The target is a type II toxin-antitoxin system HicB family antitoxin from Eubacteriales.

Target sequence: MDKLYYPAIMHPEDEGGYSVWLHDVSGCISQGETLPEAVENIKDALGLYYEDAAEGKSTLPAPSAPNGAELESGEFVVMIEFSPSEYLKASSTKAVKKTLSIPAWLNNMAEAQQLNFSAVLQSALVERLNAGLSE

Starting minibinder sequence: DLENIIDFLLNMIAQGKSLEELYEALKEAVESMPDEEDRNRLEFILRVFARFAGRAENAKGEARARKTLARMLEALR

Every structure and binding outcome here is a prediction from a computer model of the interface, not a measurement.

With F44M/R51N/R64N in the binder, predicted affinity falls relative to the starting design, which remains the baseline. On helix 3, Met44 trades contact with target Cys28 for Asp52, and Asn51 loses the arginine's salt bridge to target Asp44. On helix 4, Asn64 keeps a hydrogen bond to the target's Gly16 backbone but no longer reaches Gln31 or Glu33. Shortening the arginines plausibly costs polar contacts, although the mutations cannot be judged separately.

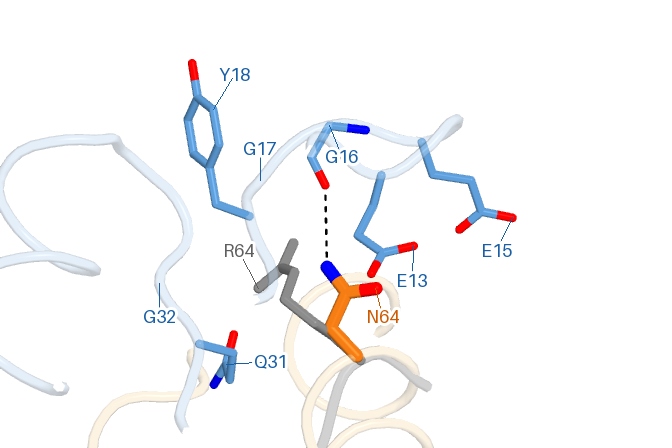
R64N beside target Glu15, Gly16 and Gln31, with the old side chain in gray, the new one in orange and target residues in blue. The close-ups each come from a single predicted structure, whose polar contacts are dashed; the discussion ignores those that don't recur across predictions.

F44Y is predicted to stabilize the complex and becomes the baseline. The binder's ring still lies against target Leu48 and Tyr49, and while it gives up Cys28, it now hydrogen-bonds to the backbone of target Ala45. The added hydroxyl probably supplies a polar anchor while preserving most of the hydrophobic packing.

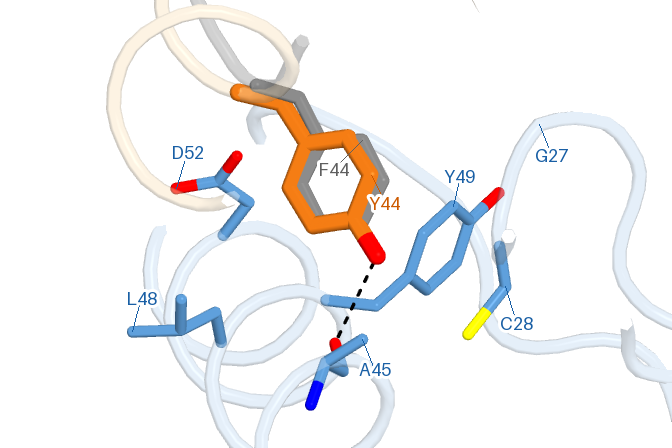
F44Y among target Cys28, Ala45, Leu48 and Tyr49.

The modelled interface improves with F52I/G54D/K60N, and all three mutations are carried forward. Ile52 on helix 3 rests against target Gln31, as the phenylalanine did, and Asp54 has no lasting target contact. Asn60 on helix 4 retains the lysine's packing and backbone hydrogen bond with target Glu15. Elsewhere, binder Arg64 gains contact with target Glu13 and Glu15 and binder Arg55 with Asn41, while a few other contacts fade. The gain may come from this resettling, but no single mutation can be credited.

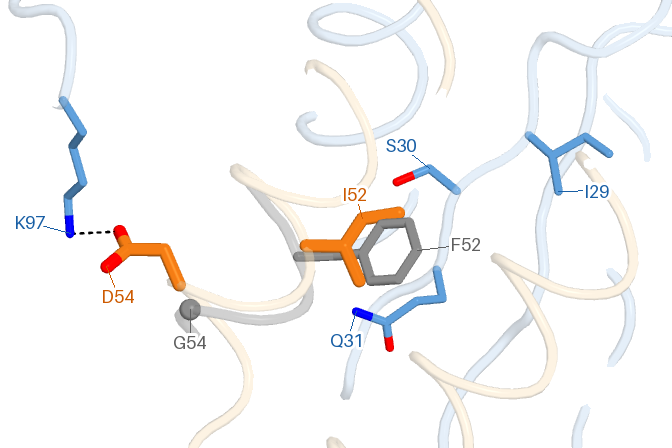
F52I and G54D with target Ile29, Ser30 and Gln31.

I52M/R55I/M72Q is computed to be strongly unfavorable and is discarded. Met52 only grazes target Ser30 and Gln31. Ile55, at the end of helix 3, can make neither the arginine's hydrogen bond to target Asn41 nor its salt bridge to Asp44. Gln72 on helix 4 stays against target Ile29 and adds a hydrogen bond to the Gly27 backbone, but this apparently cannot offset the losses along helix 3.

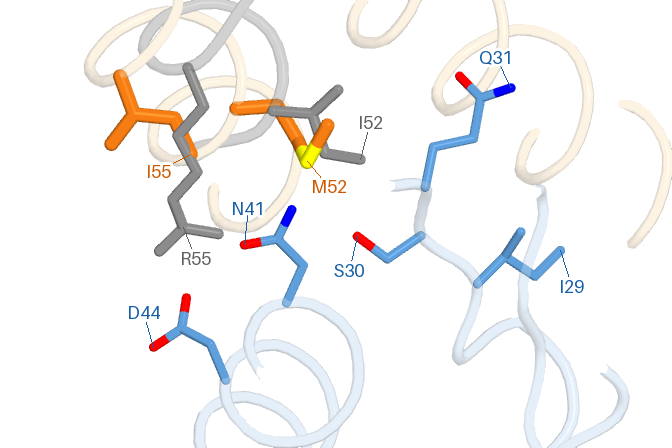
I52M and R55I with target Ser30, Gln31, Asn41 and Asp44.

R47K/D54E/A75G leaves predicted affinity about the same, so the baseline stands. Lys47 on helix 3 keeps the salt bridge to target Asp52 but lacks the arginine's contacts with Glu51 and Leu48. Glu54 has no stable partner, and position 75 remains peripheral. Target Gln31 exchanges its hydrogen bond with binder Arg64 for bonds with Gly61, Ala65 and Thr68. Keeping a positive charge at 47 may be sufficient in this setting.

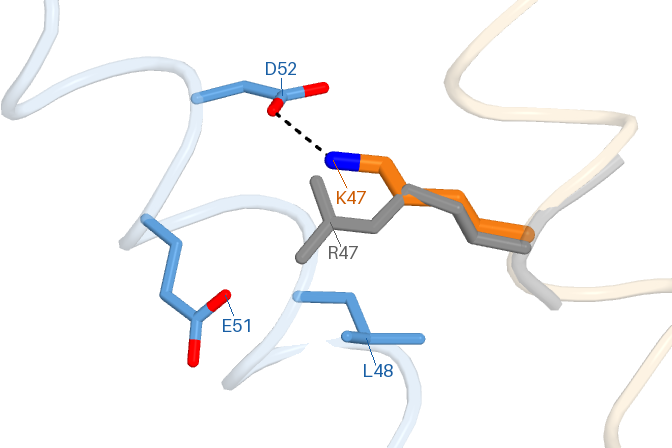
R47K facing target Leu48, Glu51 and Asp52.

Predicted affinity falls with T68L, which is not kept. Like the threonine, Leu68 on helix 4 contacts target Ile29 and Ser30, and it also reaches Gln31. However, binder Asn60 loses its hydrogen bond to the target's Glu15 backbone, and binder Arg64 loses its packing on that residue. The larger side chain may nudge the helix away from the Glu15 loop.

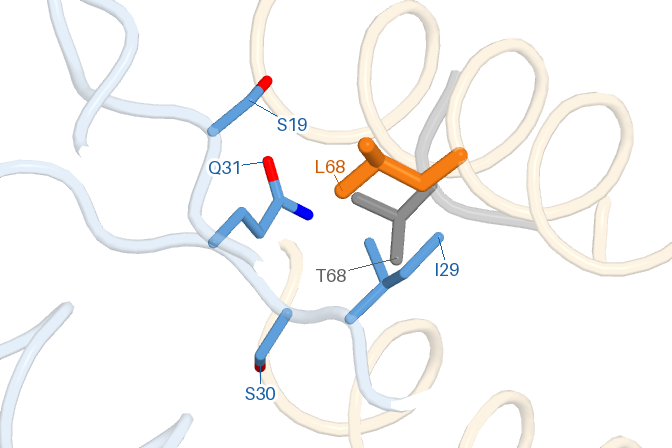
T68L against target Ile29, Ser30 and Gln31.

M33L/D54E is computed to be roughly neutral and is not adopted. Neither binder position, 33 in a loop or 54 on helix 3, holds a target contact before or after. The hydrogen bonds around target Gln31 rearrange as they did with R47K/D54E/A75G, again without evident benefit.

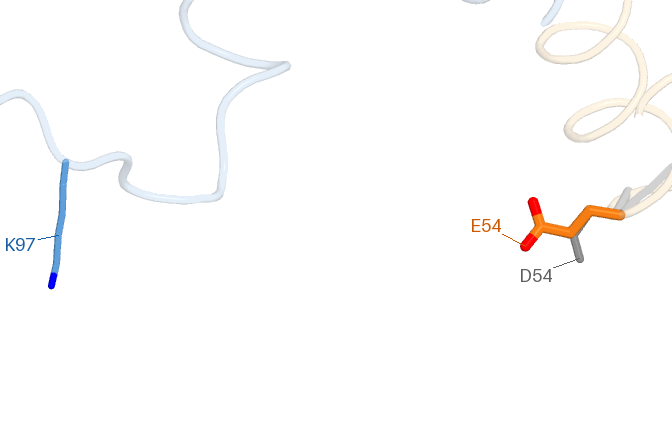
D54E with target Lys97.

The modelled interface deteriorates sharply with Y44L/V48L, and the baseline is retained. Leu44 still contacts target Leu48 and Tyr49 and picks up Asp52, but it cannot hydrogen-bond to the Ala45 backbone. One turn along, the binder's new Leu48 touches both Ala45 and Leu48 of the target, where valine touched only Ala45. Extra aliphatic contact seems a poor substitute for the tyrosine, though the added bulk at 48 could also be responsible.

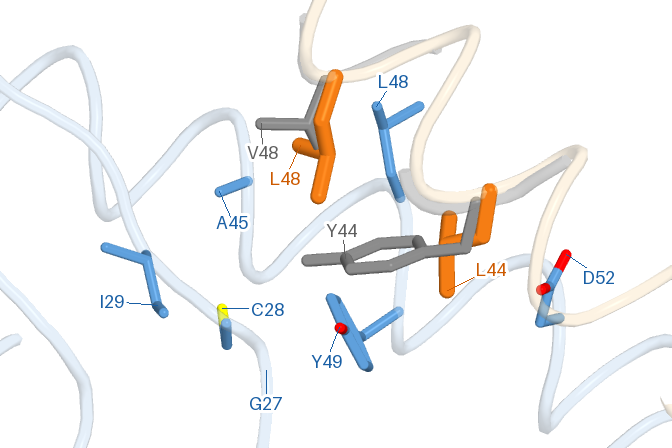
Y44L and V48L near target Ala45, Leu48, Tyr49 and Asp52.

E31A produces no appreciable change in predicted affinity and is left out. This binder position lies on helix 2, away from the interface, where neither glutamate nor alanine engages the target.

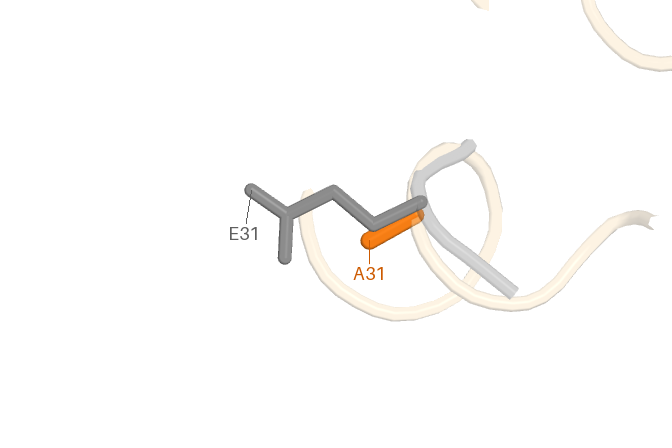
E31A, with no target residue close enough to be drawn.

Y44P/A75E is predicted to destabilize the complex severely and is dropped. Pro44 retains only the contact with target Tyr49, losing Leu48 and the Ala45 hydrogen bond. Proline also lacks the amide hydrogen that a helix needs, so it may distort helix 3. Glu75, near the end of helix 4, gains hydrogen bonds to target Ser26 and packing on Gly27. Binder Glu43 forms a salt bridge with target Lys57 but also approaches the like-charged Asp52. The new bonds do not rescue the mutant.

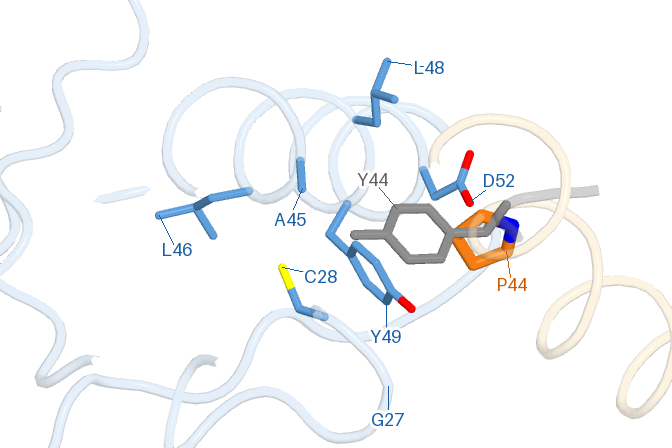
Y44P near target Ala45, Leu48 and Tyr49.

Predicted affinity falls steeply with R47D/R64M, so neither mutation is kept. Asp47 replaces the salt bridges to target Glu51 and Asp52 with a negative charge that these residues should repel. Met64 touches target Glu13 and Gln31 but cannot reproduce the arginine's hydrogen bonds to Gly16 and Gln31 or its salt bridge to Glu33. Binder Asn60 also lets go of target Glu15. Both helices lose positive charge opposite acidic patches, a likely cause of the decline.

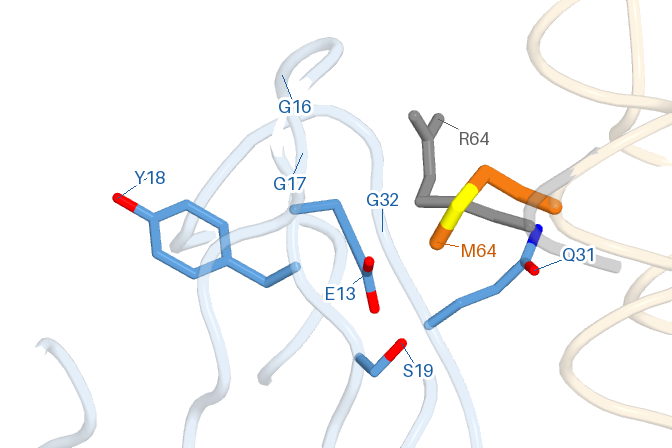
R64M near target Glu13, Gly16, Gly17 and Gln31.

R47W on its own is computed to be highly unfavorable, and the baseline holds. Trp47 merely brushes target Leu48 and Lys97, and the salt bridges to Glu51 and Asp52 disappear. Binder Asn40 also loses contact with target Lys57. Given that lysine was tolerated, the site appears to need a flexible, positively charged side chain more than a large hydrophobic surface.

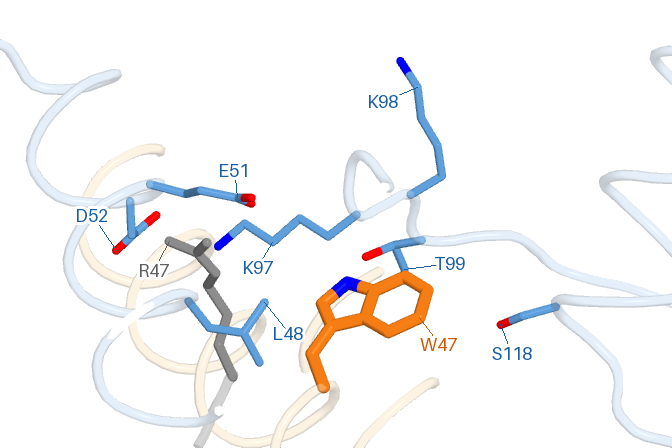
R47W with target Leu48, Glu51, Asp52 and Lys97.

The modelled interface deteriorates with R71S, which is set aside. From helix 4, Arg71 reaches across the target's sheet, forming a salt bridge with Glu13, hydrogen-bonding to Ser19 and lying against Trp21 and Ile29. Serine keeps only Ile29, and binder Lys67 also loses its salt bridge to target Glu15. Both length and charge probably matter here.

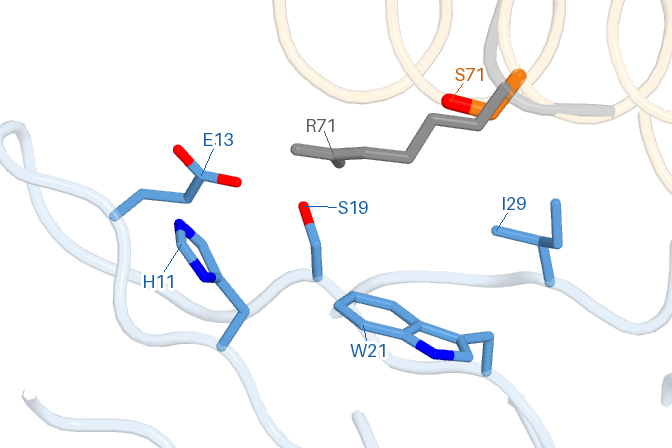
R71S opposite target Glu13, Ser19, Trp21 and Ile29.

Predicted affinity rises with A56V/A63I, and this mutant becomes the baseline. Val56, in the loop between helices 3 and 4, makes no persistent target contact. Ile63 on helix 4 packs against target Glu15, which alanine hardly reached, and binder Lys67 regains packing on target Glu13. Better coverage of the Glu15 loop is a reasonable explanation, though an indirect effect of Val56 cannot be excluded.

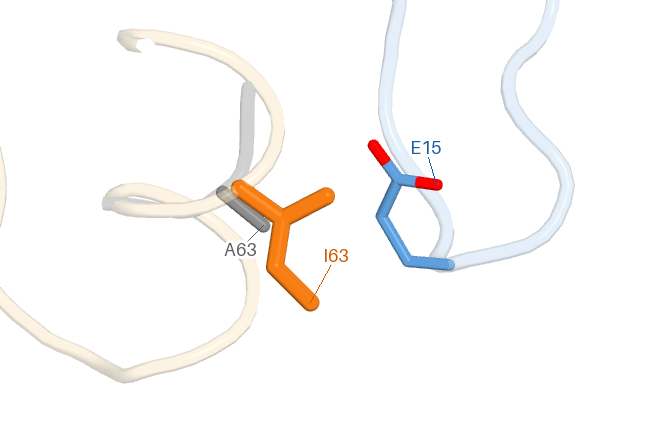
A63I beside target Glu15.

With I63K the modelled interface is essentially unchanged, and Ile63 stays. Lysine lies against target Glu15 much as isoleucine does, without forming a salt bridge. This suggests that the position needs enough side chain to touch the loop and gains little from charge.

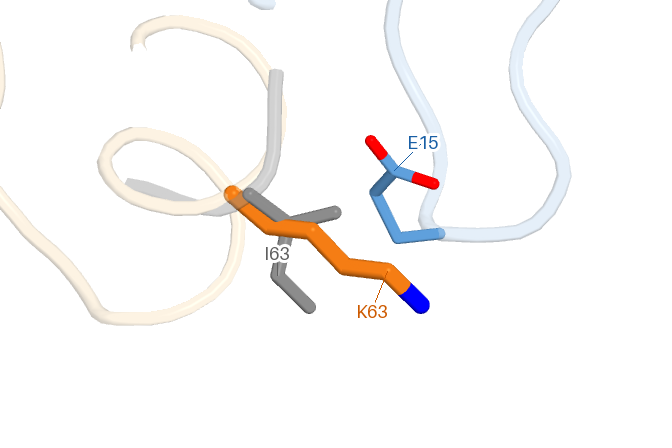
I63K beside target Glu15.

Y44F/R47I/R64N is predicted to destabilize the complex greatly and is rejected. Phe44 keeps its packing but loses the hydrogen bond to target Ala45, reversing an earlier gain. Ile47 contacts target Leu48 but cannot pair with Glu51 or Asp52. Asn64 holds on to target Glu13 and the Gly16 backbone while losing Glu15, Gly17, Gln31 and Glu33. Nonpolar contact alone seems unable to make up for the missing polar bonds.

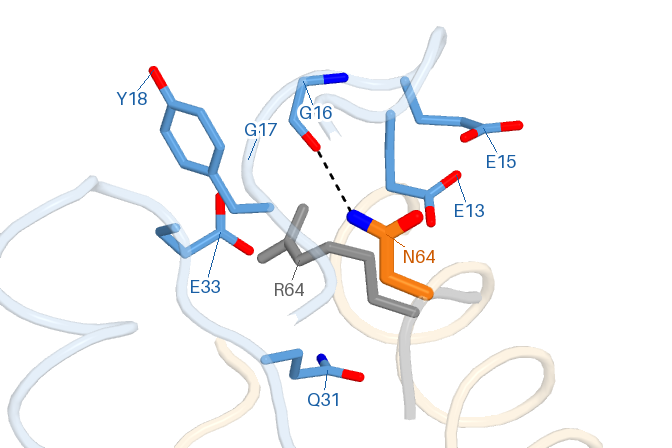
R64N with target Glu13, Glu15, Gly16, Gln31 and Glu33.

N60R/G61H/R64Y, all near the start of helix 4, brings a large fall in predicted affinity and is not carried forward. Arg60 leaves target Glu15 for a salt bridge with Glu33, and His61 hydrogen-bonds to that same glutamate. Tyr64 rests on target Gln31 and Glu33 without any of the arginine's polar bonds. Binder Ile63 loses target Glu15, and binder Asn58 loses its hydrogen bond to Glu33. Concentrating on Glu33 appears to come at the expense of the Glu15 loop.

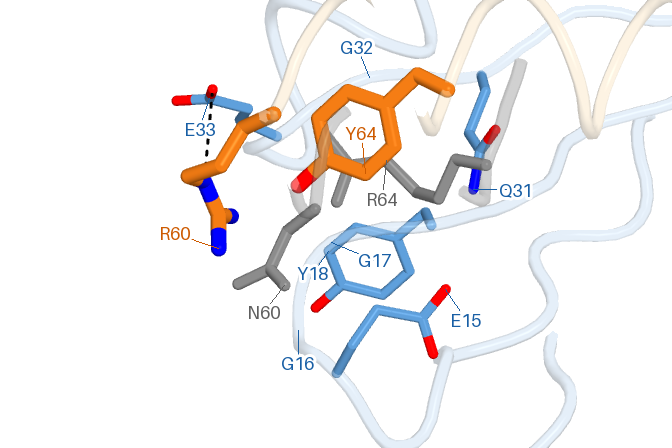
R64Y and N60R near target Glu15, Gly16, Gln31 and Glu33.

Y44I/R55L is computed to be very unfavorable, leaving the baseline in place. Ile44 preserves packing on target Leu48 and Tyr49 but not the Ala45 hydrogen bond. Leu55 scarcely touches target Asn41 and has no salt bridge to Asp44. Binder Val48 and Ile52 gain some packing, but helix 3 loses polar anchors at two separate points, which probably outweighs it.

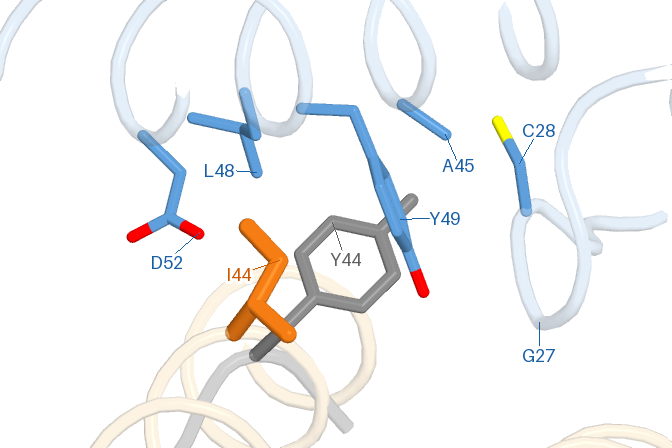
Y44I near target Ala45, Leu48 and Tyr49.

The best design overall carries F44Y/F52I/G54D/A56V/K60N/A63I. Its predicted affinity is far higher than that of the starting design, and its interface is modelled with confidence.

Final minibinder sequence: DLENIIDFLLNMIAQGKSLEELYEALKEAVESMPDEEDRNRLEYILRVFARIADRVENANGEIRARKTLARMLEALR

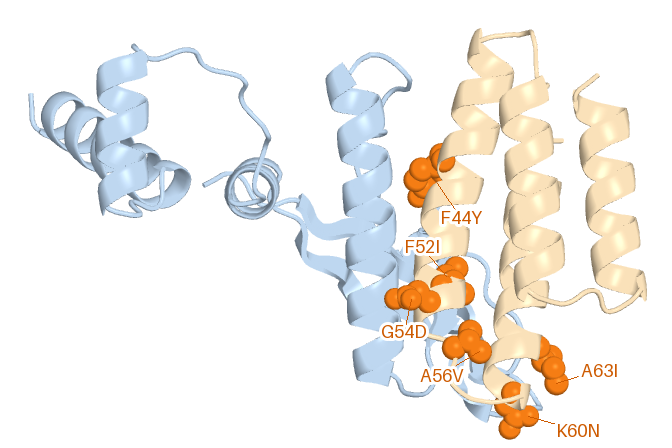
The final complex, with the target in pale blue, the binder in pale orange and side chains that differ from the start as orange spheres.

For this target, the predictions favor two helices that present positive charges to acidic patches around a modest hydrophobic center. On binder helix 3, tyrosine is preferred at 44, where it packs on target Leu48 and Tyr49 and hydrogen-bonds to the Ala45 backbone. Position 47 favors arginine, or possibly lysine, facing target Glu51 and Asp52. Binder Arg51 and Arg55 pair with target Asp44, while binder Val48 and Ile52 supply compact packing on target Ala45 and Gln31, although these positions were changed only in combinations.

On helix 4, the predictions favor Arg64 spanning the target's Glu15 loop, Gln31 and Glu33, with Lys67 and Arg71 meeting target Glu13. Binder Asn60 holds the target's Glu15 backbone, and either isoleucine or lysine at 63 covers that residue. Threonine suits 68 better than leucine, and binder Met72 rests on target Ile29. Binder positions 31, 33 and 54 tolerate the substitutions that left the mutants about level with the baseline. The changes to avoid are replacing Tyr44, swapping the interface arginines for neutral or acidic residues, and adding contacts that cost the binder its hold on the target's Glu15 loop.